The surface this binder covers is almost entirely helical: two stretches of helix that lie far apart in sequence, with a little loop at the end of one. It belongs to a DUF5329 family protein from Desulfogranum marinum, and the binder is a nanobody (VHH). Every structure and every change in binding described here is a computational prediction, not an experimental observation.

Target sequence: MHYAIAALVVCQTVLFSHVCRADEQEIQYLLTTLSTSECTFSRNGKQYQAAEAFSHLQKKYSHVKKRIHTTEDFIEKVATKSSLSGKKYEVNCTETTRPAGKWLYEILSDYRKKGQ

Starting nanobody: QVQLQESGGGLVEAGGSLRLSCLGSGLVRLIPKWGWFRQAPGKEREFVASILWALGTTNYADSVKGRFTISRDNAKNTVYLQMSSLKPEDTAVYYCAGQLGPSSYVWGQGTQVTVSS

Predicted structure:
């Protein structure tokens, strides 16, 4: 009983700081990797710097957060394509351009391997 | 708390090599981008190299391309800077950095590298 109460309190406090739940930690890692990348991002035919793309995805995520239950939900529903146009987001790094969703799945896969 | 600890600095002759190490401790798993910066006396700190931990993607300052290699060791939470073909102008205090956000960094204490002619 005492450990269960302490665990719940720590988890709730950490959850507000985005450290408690595994999916929330993963989503925060993806967003932070995006914001610290030296890539540009294409959305609806326009290119954005990493910080602008981060702000956009963070706002979009906050709007639909109740429907996001897994990291995969986040990638597919928030970070893959425009809700209005259906056009896929792209990430442009160095001399390569890739779908943003696929790029984020690769980062997630590597993150999960380190967690083993 | 995140802490970064550099090691491997020292005195080396021009043309020589050194390997710097940056050991992370604490909540280092959440640091998506690691890097090296350097500061020579009387100059501003300048970027040397970076690595995105998840993908291993690297970036280098033009002045060190082809001579320095940044790498990581996932099991040891350690980032390395292999420096080769060292020149006197590489003399500086080298700092390890972890980037947690666009303007959010954690820094190590620095390690002195001195390249003699």
């Amino acid at each position: 009983m005492h450990y269960a109460i302490a665990a719940l309190v720590v988890c709730q406090t950490v959850l507000f700081s985005h450290v408690c739940r595994a999916d929330e930690q993963e989503i925060q890692y993806l967003l932070t990797t995006l914001s610290t990348s030296e890539c540009t991002f294409s959305r609806n035919g326009k290119q954005y710097q990493a910080a602008e793309a981060f702000s956009h995805l963070q706002k979009k995520y906050s709007h639909v957060k109740k429907r996001i239950h897994t990291t995969e939900d986040f990638i597919e529903k928030v970070a893959t394509k425009s809700s209005l146009s259906g056009k896929k987001y792209e990430v442009n790094c160095t001399e390569t351009t890739r779908p943003a969703g696929k790029w984020l799945y690769e980062i997630l896969s590597d993150y999960r391997k380190k967690g083993q | 708390q995140v802490q970064l600890q550099e090691s491997g600095g020292g005195l080396v002759e021009a043309g020589g090599s050194l390997r710097l190490s940056c050991l992370g401790s604490g909540l280092v798993r959440l640091i998506p981008k690691w890097g090296w910066f350097r500061q020579a006396p009387g100059k501003e700190r300048e970027f040397v190299a970076s690595i995105l931990w998840a993908l291993g993607t690297t970036n280098y300052a033009d002045s060190v391309k082809g001579r320095f290699t940044i790498s990581r060791d996932n099991a040891k939470n350690t980032v390395y800077l292999q420096m080769s073909s060292l020149k006197p102008e590489d003399t500086a205090v080298y700092y390890c950095a972890g980037q947690l956000g666009p303007s959010s960094y954690v820094w190590g204490q620095g390690t002195q590298v001195t390249v003699s002619s």

Residues are numbered sequentially along each chain, not by an antibody scheme. At the start, the binder's CDR1 and CDR2 loops each reach both target stretches, Tyr29 to Glu38 and Trp103 to Gly115, while CDR3 lies against the first. Each mutant is made from, and compared with, the best design so far, called the incumbent.

Suppose you only have budget for mutants that improve binding. Does p.Ala54Arg qualify?

Prediction: It doesn't; modelled binding goes down. In CDR2, Ala54 rests against the target's Ile107 and Asp110. Arginine could in principle pair with that aspartate, but the mutant has no reliable pose. A long side chain probably cannot fit where a methyl group sits.

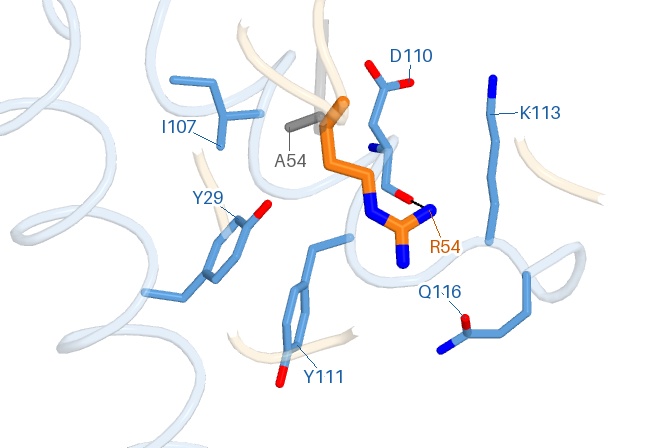
Close-up of p.Ala54Arg, with the old side chain in gray, the new one in orange and target residues, including Ile107 and Asp110, in blue. The close-ups each come from a single predicted structure, whose polar contacts are dashed; the text counts only contacts that most of the models share.

What does p.Leu100Arg do to the interaction with the target?

Prediction: Nothing notable; the computed interaction holds. Leu100 in CDR3 only grazes the target's Thr32, and arginine does the same. So marginal a contact seems to leave little to gain or lose, and the starting design remains the incumbent.

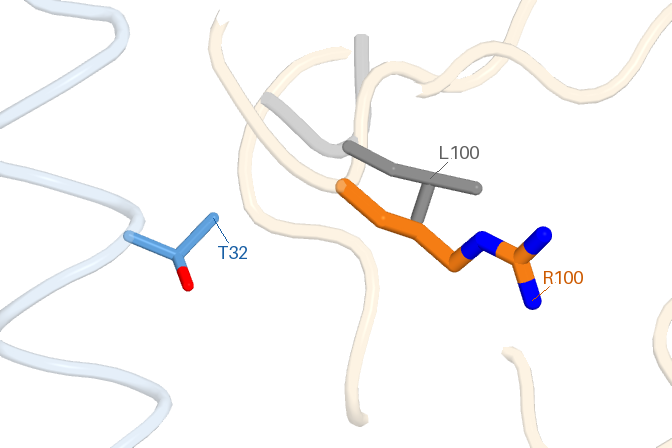
The p.Leu100Arg edit, shown with target Thr32.

True or false: would p.Ala54Trp cost the binder some of its binding?

Prediction: True; some binding is expected to be lost. Alanine's fit against target Ile107 and Asp110 gives way to an uncertain placement of the binder. Since an aromatic ring fares like a charged arginine here, size is the likely common problem.

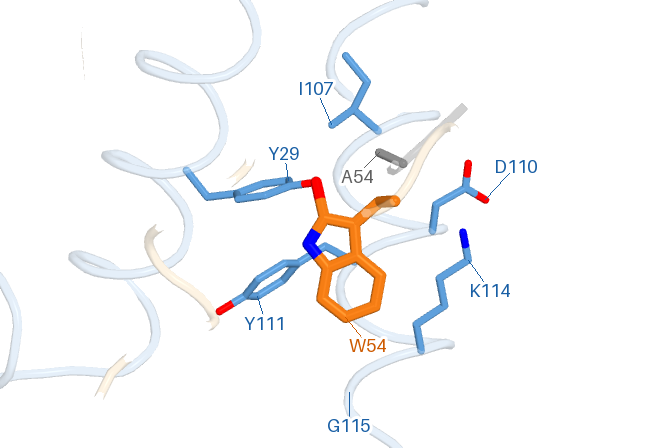
The p.Ala54Trp edit, with target Tyr29, Ile107, Asp110 and Tyr111.

If only improved binders are worth making, does p.Leu52Asp qualify?

Prediction: It doesn't; computed binding falls. Leu52 in CDR2 leans on the target's Ser37, and with aspartate no dependable complex emerges. Losing leucine's packing and placing a negative charge near target Glu38 may both contribute.

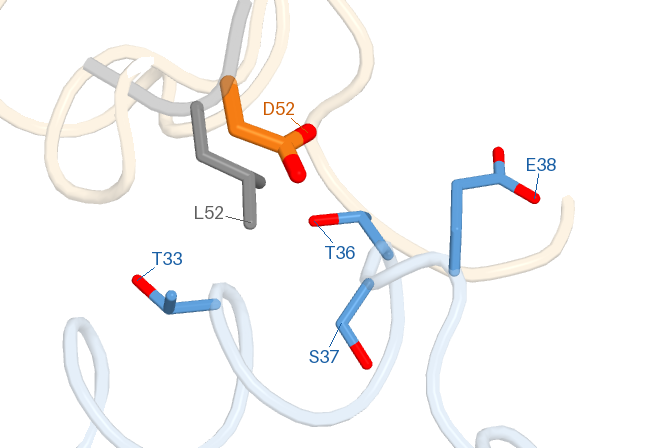
The p.Leu52Asp edit, with target Thr33, Thr36, Ser37 and Glu38.

How does p.Asn59Leu affect the interaction?

Prediction: Hardly at all; modelled binding holds. Asn59 in CDR2 lies against the target's Glu38, whereas leucine only brushes it as the binder shifts. The asparagine contact appears to be worth little, and a hydrocarbon has little to offer a carboxylate. The edit is not kept.

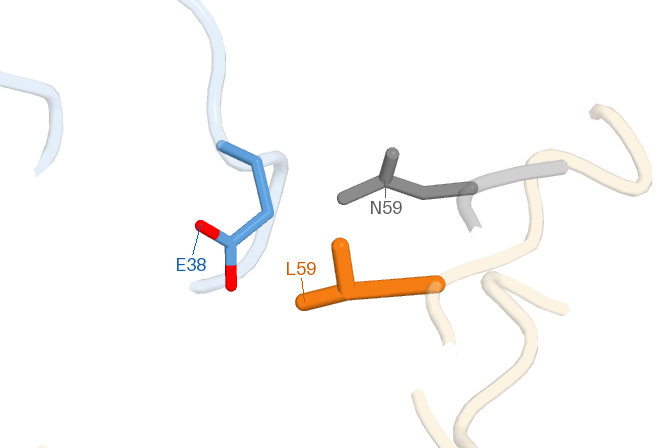
The p.Asn59Leu edit beside target Glu38.

True or false: would p.Asn59Arg cost the binder some of its hold on the target?

Prediction: False; it is predicted to gain binding. The binder shifts again, but arginine keeps the packing against target Glu38 and adds a salt bridge to it. Because leucine brings no gain at this position, the complementary charge is the likely cause. This mutant becomes the incumbent.

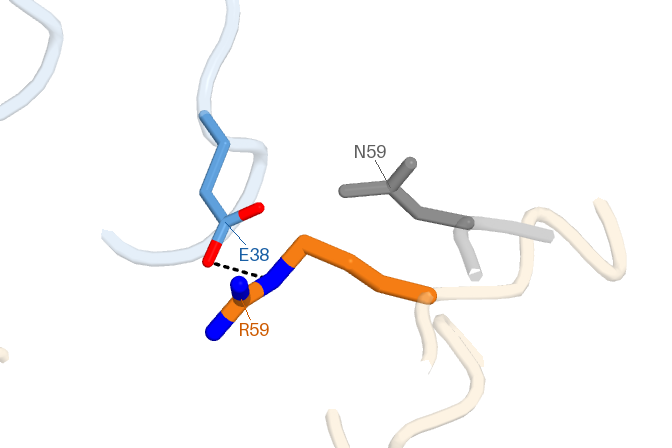
The p.Asn59Arg edit beside target Glu38.

Your budget covers only gains in binding. Does p.Leu27Tyr make the cut?

Prediction: It doesn't; computed binding is flat. Neither leucine nor tyrosine at this CDR1 position makes a lasting contact with the target, so the new ring and hydroxyl apparently have nothing to work with. Leucine stays.

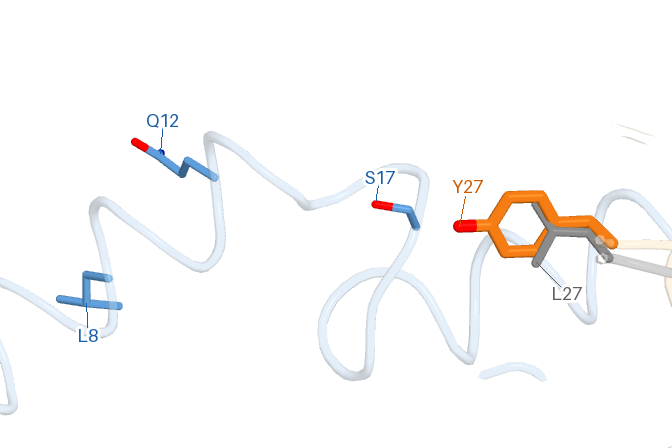
The p.Leu27Tyr edit, with target Leu8, Gln12 and Ser17.

What happens to the interaction with p.Ser104Asp?

Prediction: Nothing notable; it is expected to hold. Ser104 in CDR3 has no consistent partner, and aspartate only skims His2 and Tyr3 at the target's N-terminus. Such glancing contact seems too weak to matter, and the incumbent stands.

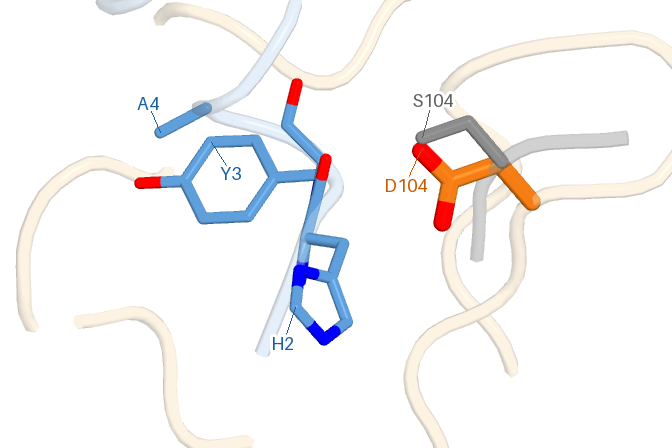
The p.Ser104Asp edit, with target His2, Tyr3 and Ala4.

True or false: would p.Leu55Arg take away some binding?

Prediction: True, and the modelled loss is large. Leu55 in CDR2 nestles against the target's Trp103 and Ile107, a hydrophobic patch. With arginine, the binder cannot be placed with any confidence. Although target Glu106 and Asp110 are nearby, they apparently cannot make up for putting a charge on this nonpolar surface.

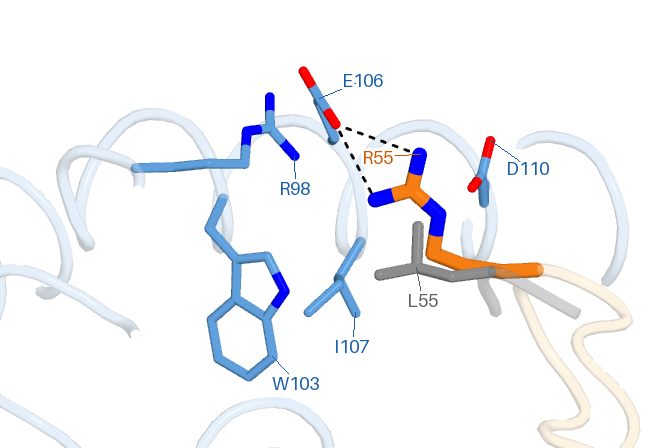
The p.Leu55Arg edit, with target Trp103, Glu106, Ile107 and Asp110.

With funds only for tighter binders, does p.Pro32Lys qualify?

Prediction: It doesn't; computed binding drops sharply. Pro32 in CDR1 sets its compact ring against the target's Tyr29, Thr32 and Thr33, while the lysine mutant finds no trustworthy pose. A long, charged side chain may crowd that helix, and removing proline may also relax the shape of the loop.

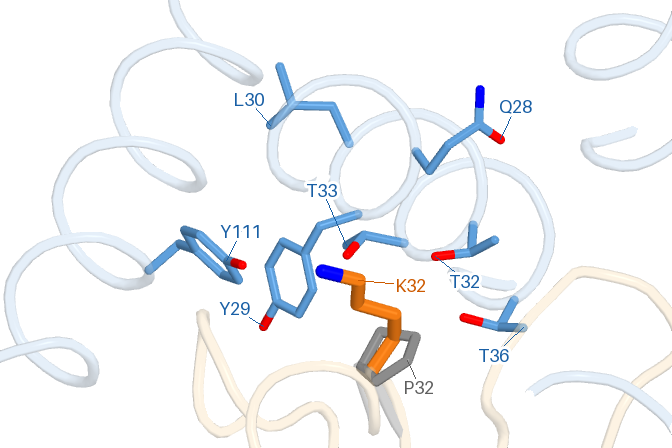
The p.Pro32Lys mutant laid onto the earlier design's pose, with target Tyr29, Thr32 and Thr33.

What does p.Leu55Phe do to the interaction?

Prediction: It tightens the modelled interaction. Phenylalanine retains leucine's contacts with target Trp103 and Ile107 and also reaches Glu106. Unlike arginine, it keeps the position nonpolar, and its broad ring plausibly covers the patch more fully.

There are trades elsewhere. Binder Arg29 picks up contact with target Gly115, while binder Pro32 leaves target Tyr29, and target Asp110 loses both its packing with binder Ala54 and a salt bridge with binder Arg72. The mutant, carrying Phe55 and Arg59, becomes the incumbent.

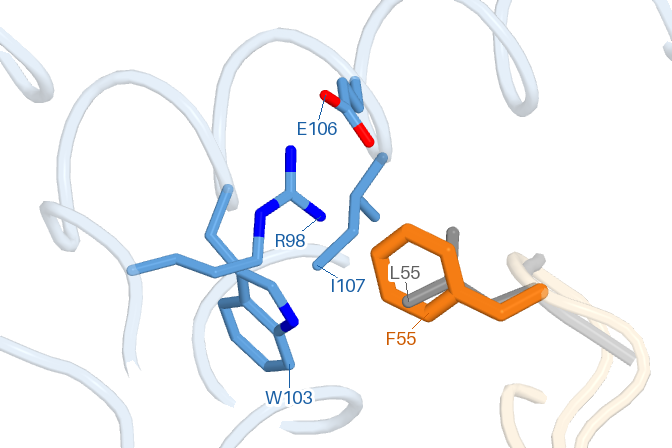
The p.Leu55Phe edit, with target Trp103, Glu106 and Ile107.

True or false: would p.Gly101Pro cost the binder some binding?

Prediction: True; computed binding weakens. Gly101 in CDR3 scarcely meets the target's Ser35 and Thr36, whereas proline presses against Thr32 and Thr36 and the binder moves. The added packing does not explain the loss. One possibility is that the loop needs a backbone shape that glycine allows and proline forbids.

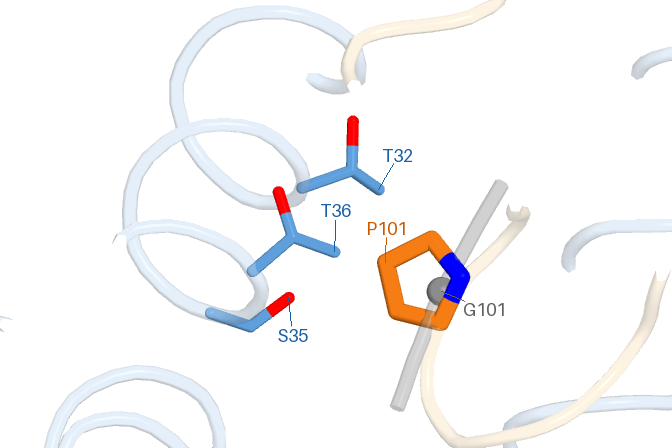
The p.Gly101Pro edit, with target Thr32, Ser35 and Thr36.

You can afford only mutants that bind better. Is p.Ala54Gly one of them?

Prediction: It isn't; modelled binding falls steeply. In the incumbent, Ala54 touches the target's Ile107, and without its methyl group the pose becomes unreliable. Glycine may leave a gap and make CDR2 more flexible. Taken with arginine and tryptophan, this suggests a position that needs a side chain, but a very small one.

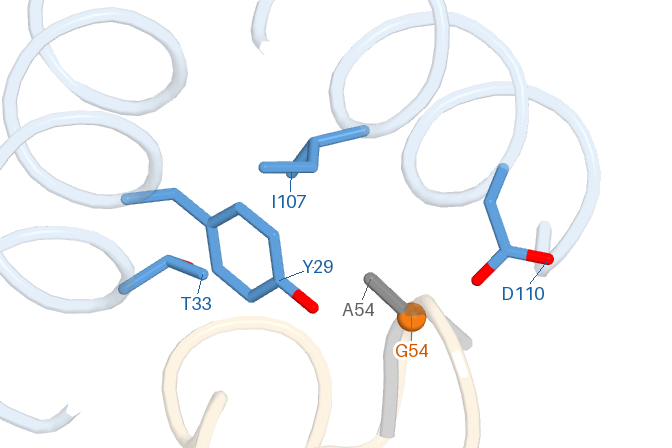
The p.Ala54Gly edit, with target Tyr29, Thr33, Ile107 and Asp110.

How does p.Arg29Trp change the interaction with the target?

Prediction: It greatly loosens the computed interaction. Arg29 in CDR1 lies along the target's Tyr111, Lys114 and Gly115. It hydrogen-bonds to the backbone of Tyr111, and its own backbone bonds to Lys114. Tryptophan keeps only the packing on Tyr111, although binder Pro32 regains target Tyr29. A rigid ring seems a poor substitute for arginine's reach and hydrogen-bond donors at the end of this helix.

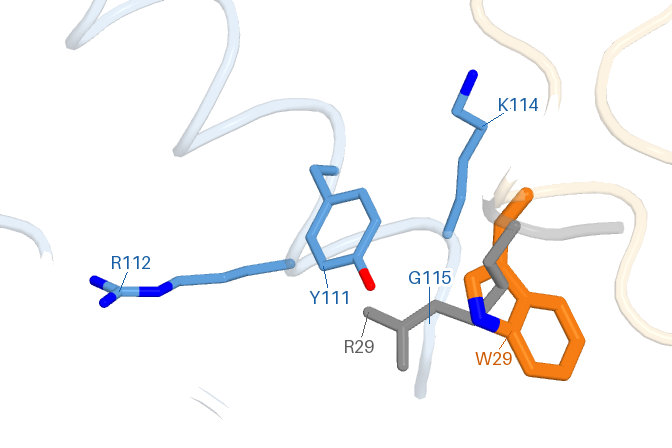
The p.Arg29Trp edit, with target Tyr111, Lys114 and Gly115.

True or false: would p.Lys33His sacrifice some binding?

Prediction: True; a great deal is expected to be lost. Lys33 in CDR1 rests on the target's Thr36, hydrogen-bonds to its backbone and forms a salt bridge with Glu38. Histidine, shorter and mostly neutral, preserves the Thr36 contacts but not the bridge. Binder Pro32 again recovers target Tyr29, so the missing charge pair stands out as the probable cause.

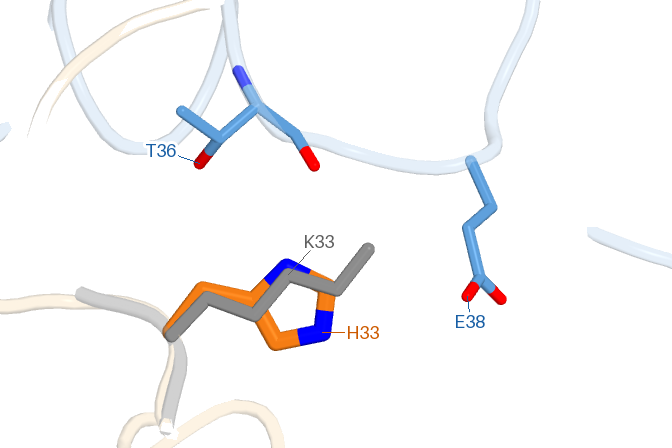
The p.Lys33His edit, with target Thr36 and Glu38.

On a budget reserved for improvements, does p.Pro102Ala qualify?

Prediction: It doesn't; modelled binding is flat. Pro102 in CDR3 sits against the target's Ser35, and alanine has no persistent contact. That packing therefore seems dispensable, a reminder that touching the target and contributing to binding are different things. With nothing gained, proline stays.

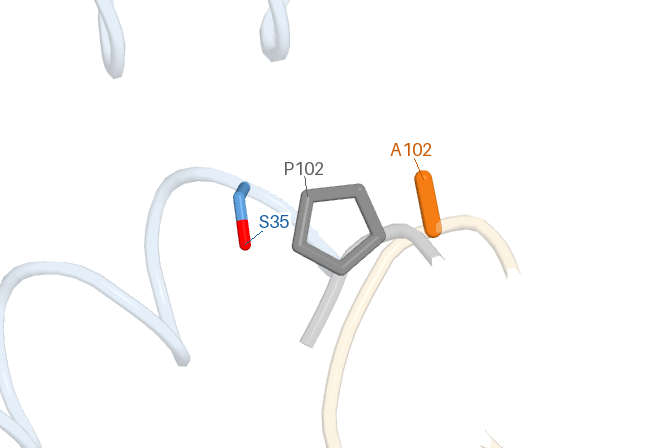
The p.Pro102Ala edit, shown with target Ser35.

What effect does p.Trp53Arg have on the interaction?

Prediction: It loosens the modelled interaction. Trp53 in CDR2 lies against the target's Lys114. Arginine instead meets target Tyr29 and hydrogen-bonds to Lys114 through its backbone, while bringing its positive charge close to that lysine. The binder shifts, its Pro102 reaching target Ala51 and its Arg29 losing the hydrogen bond to target Tyr111. Repulsion and that lost bond probably outweigh the new contacts.

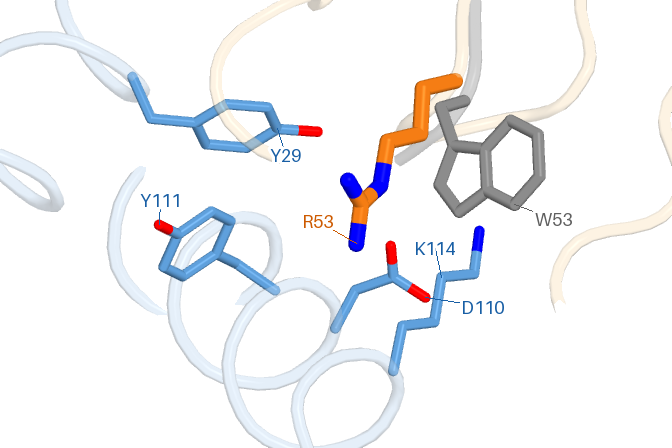
The p.Trp53Arg edit, with target Tyr29, Tyr111 and Lys114.

True or false: would p.Trp53Glu cost the binder some of its binding?

Prediction: False; it makes a large computed gain. Glutamate exchanges tryptophan's packing on target Lys114 for a salt bridge and a backbone hydrogen bond to the same residue. The pose adjusts, and binder Arg29 gives up its contact with target Gly115. Arginine at position 53 also makes the backbone bond yet fares worse than tryptophan, so the sign of the charge is the likely deciding factor. This mutant becomes the incumbent.

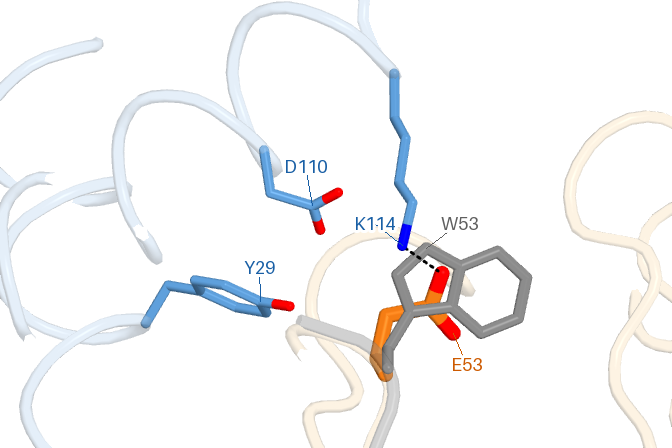
The p.Trp53Glu edit, with target Tyr29, Asp110 and Lys114.

The best design overall combines p.Trp53Glu, p.Leu55Phe and p.Asn59Arg, all in CDR2. It is predicted to bind far better than the starting nanobody, and its interface is modelled with confidence.

Final nanobody: QVQLQESGGGLVEAGGSLRLSCLGSGLVRLIPKWGWFRQAPGKEREFVASILEAFGTTRYADSVKGRFTISRDNAKNTVYLQMSSLKPEDTAVYYCAGQLGPSSYVWGQGTQVTVSS

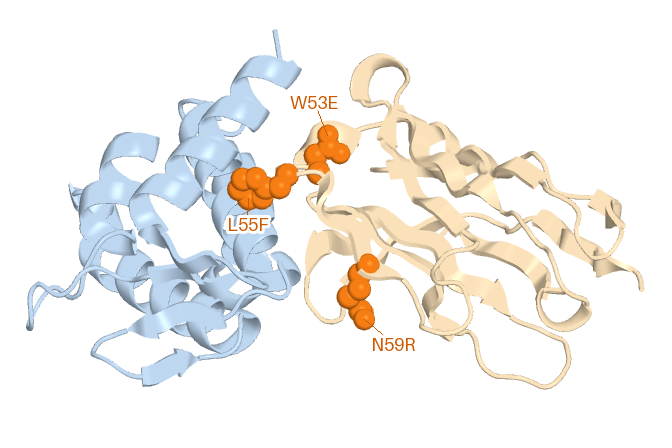
The whole final complex, with the target in pale blue, the binder in pale orange and the side chains that differ from the start as orange spheres.

For this target, the predictions favor matched charges around a closely fitted nonpolar patch. The target's Glu38 is best met by long, positive side chains at binder positions 33 and 59, and its Lys114 by a negative one at 53. Target Trp103 and Ile107 suit a hydrophobic residue at 55, with phenylalanine the best of those tried, and an alanine beside it at 54. The predictions also favor keeping the binder's Arg29 for its hydrogen bond to target Tyr111, Pro32 and Leu52 for their packing, and glycine over proline at 101, though each of these rests on a single alternative.

The edits tried at binder positions 27, 100, 102 and 104 make little computed difference. The changes to avoid, by these predictions, are a positive charge at 32, 53 or 55, a negative charge at 52, a bulky side chain or none at all at 54, and rings that give up the polar contacts of the binder's Arg29 and Lys33.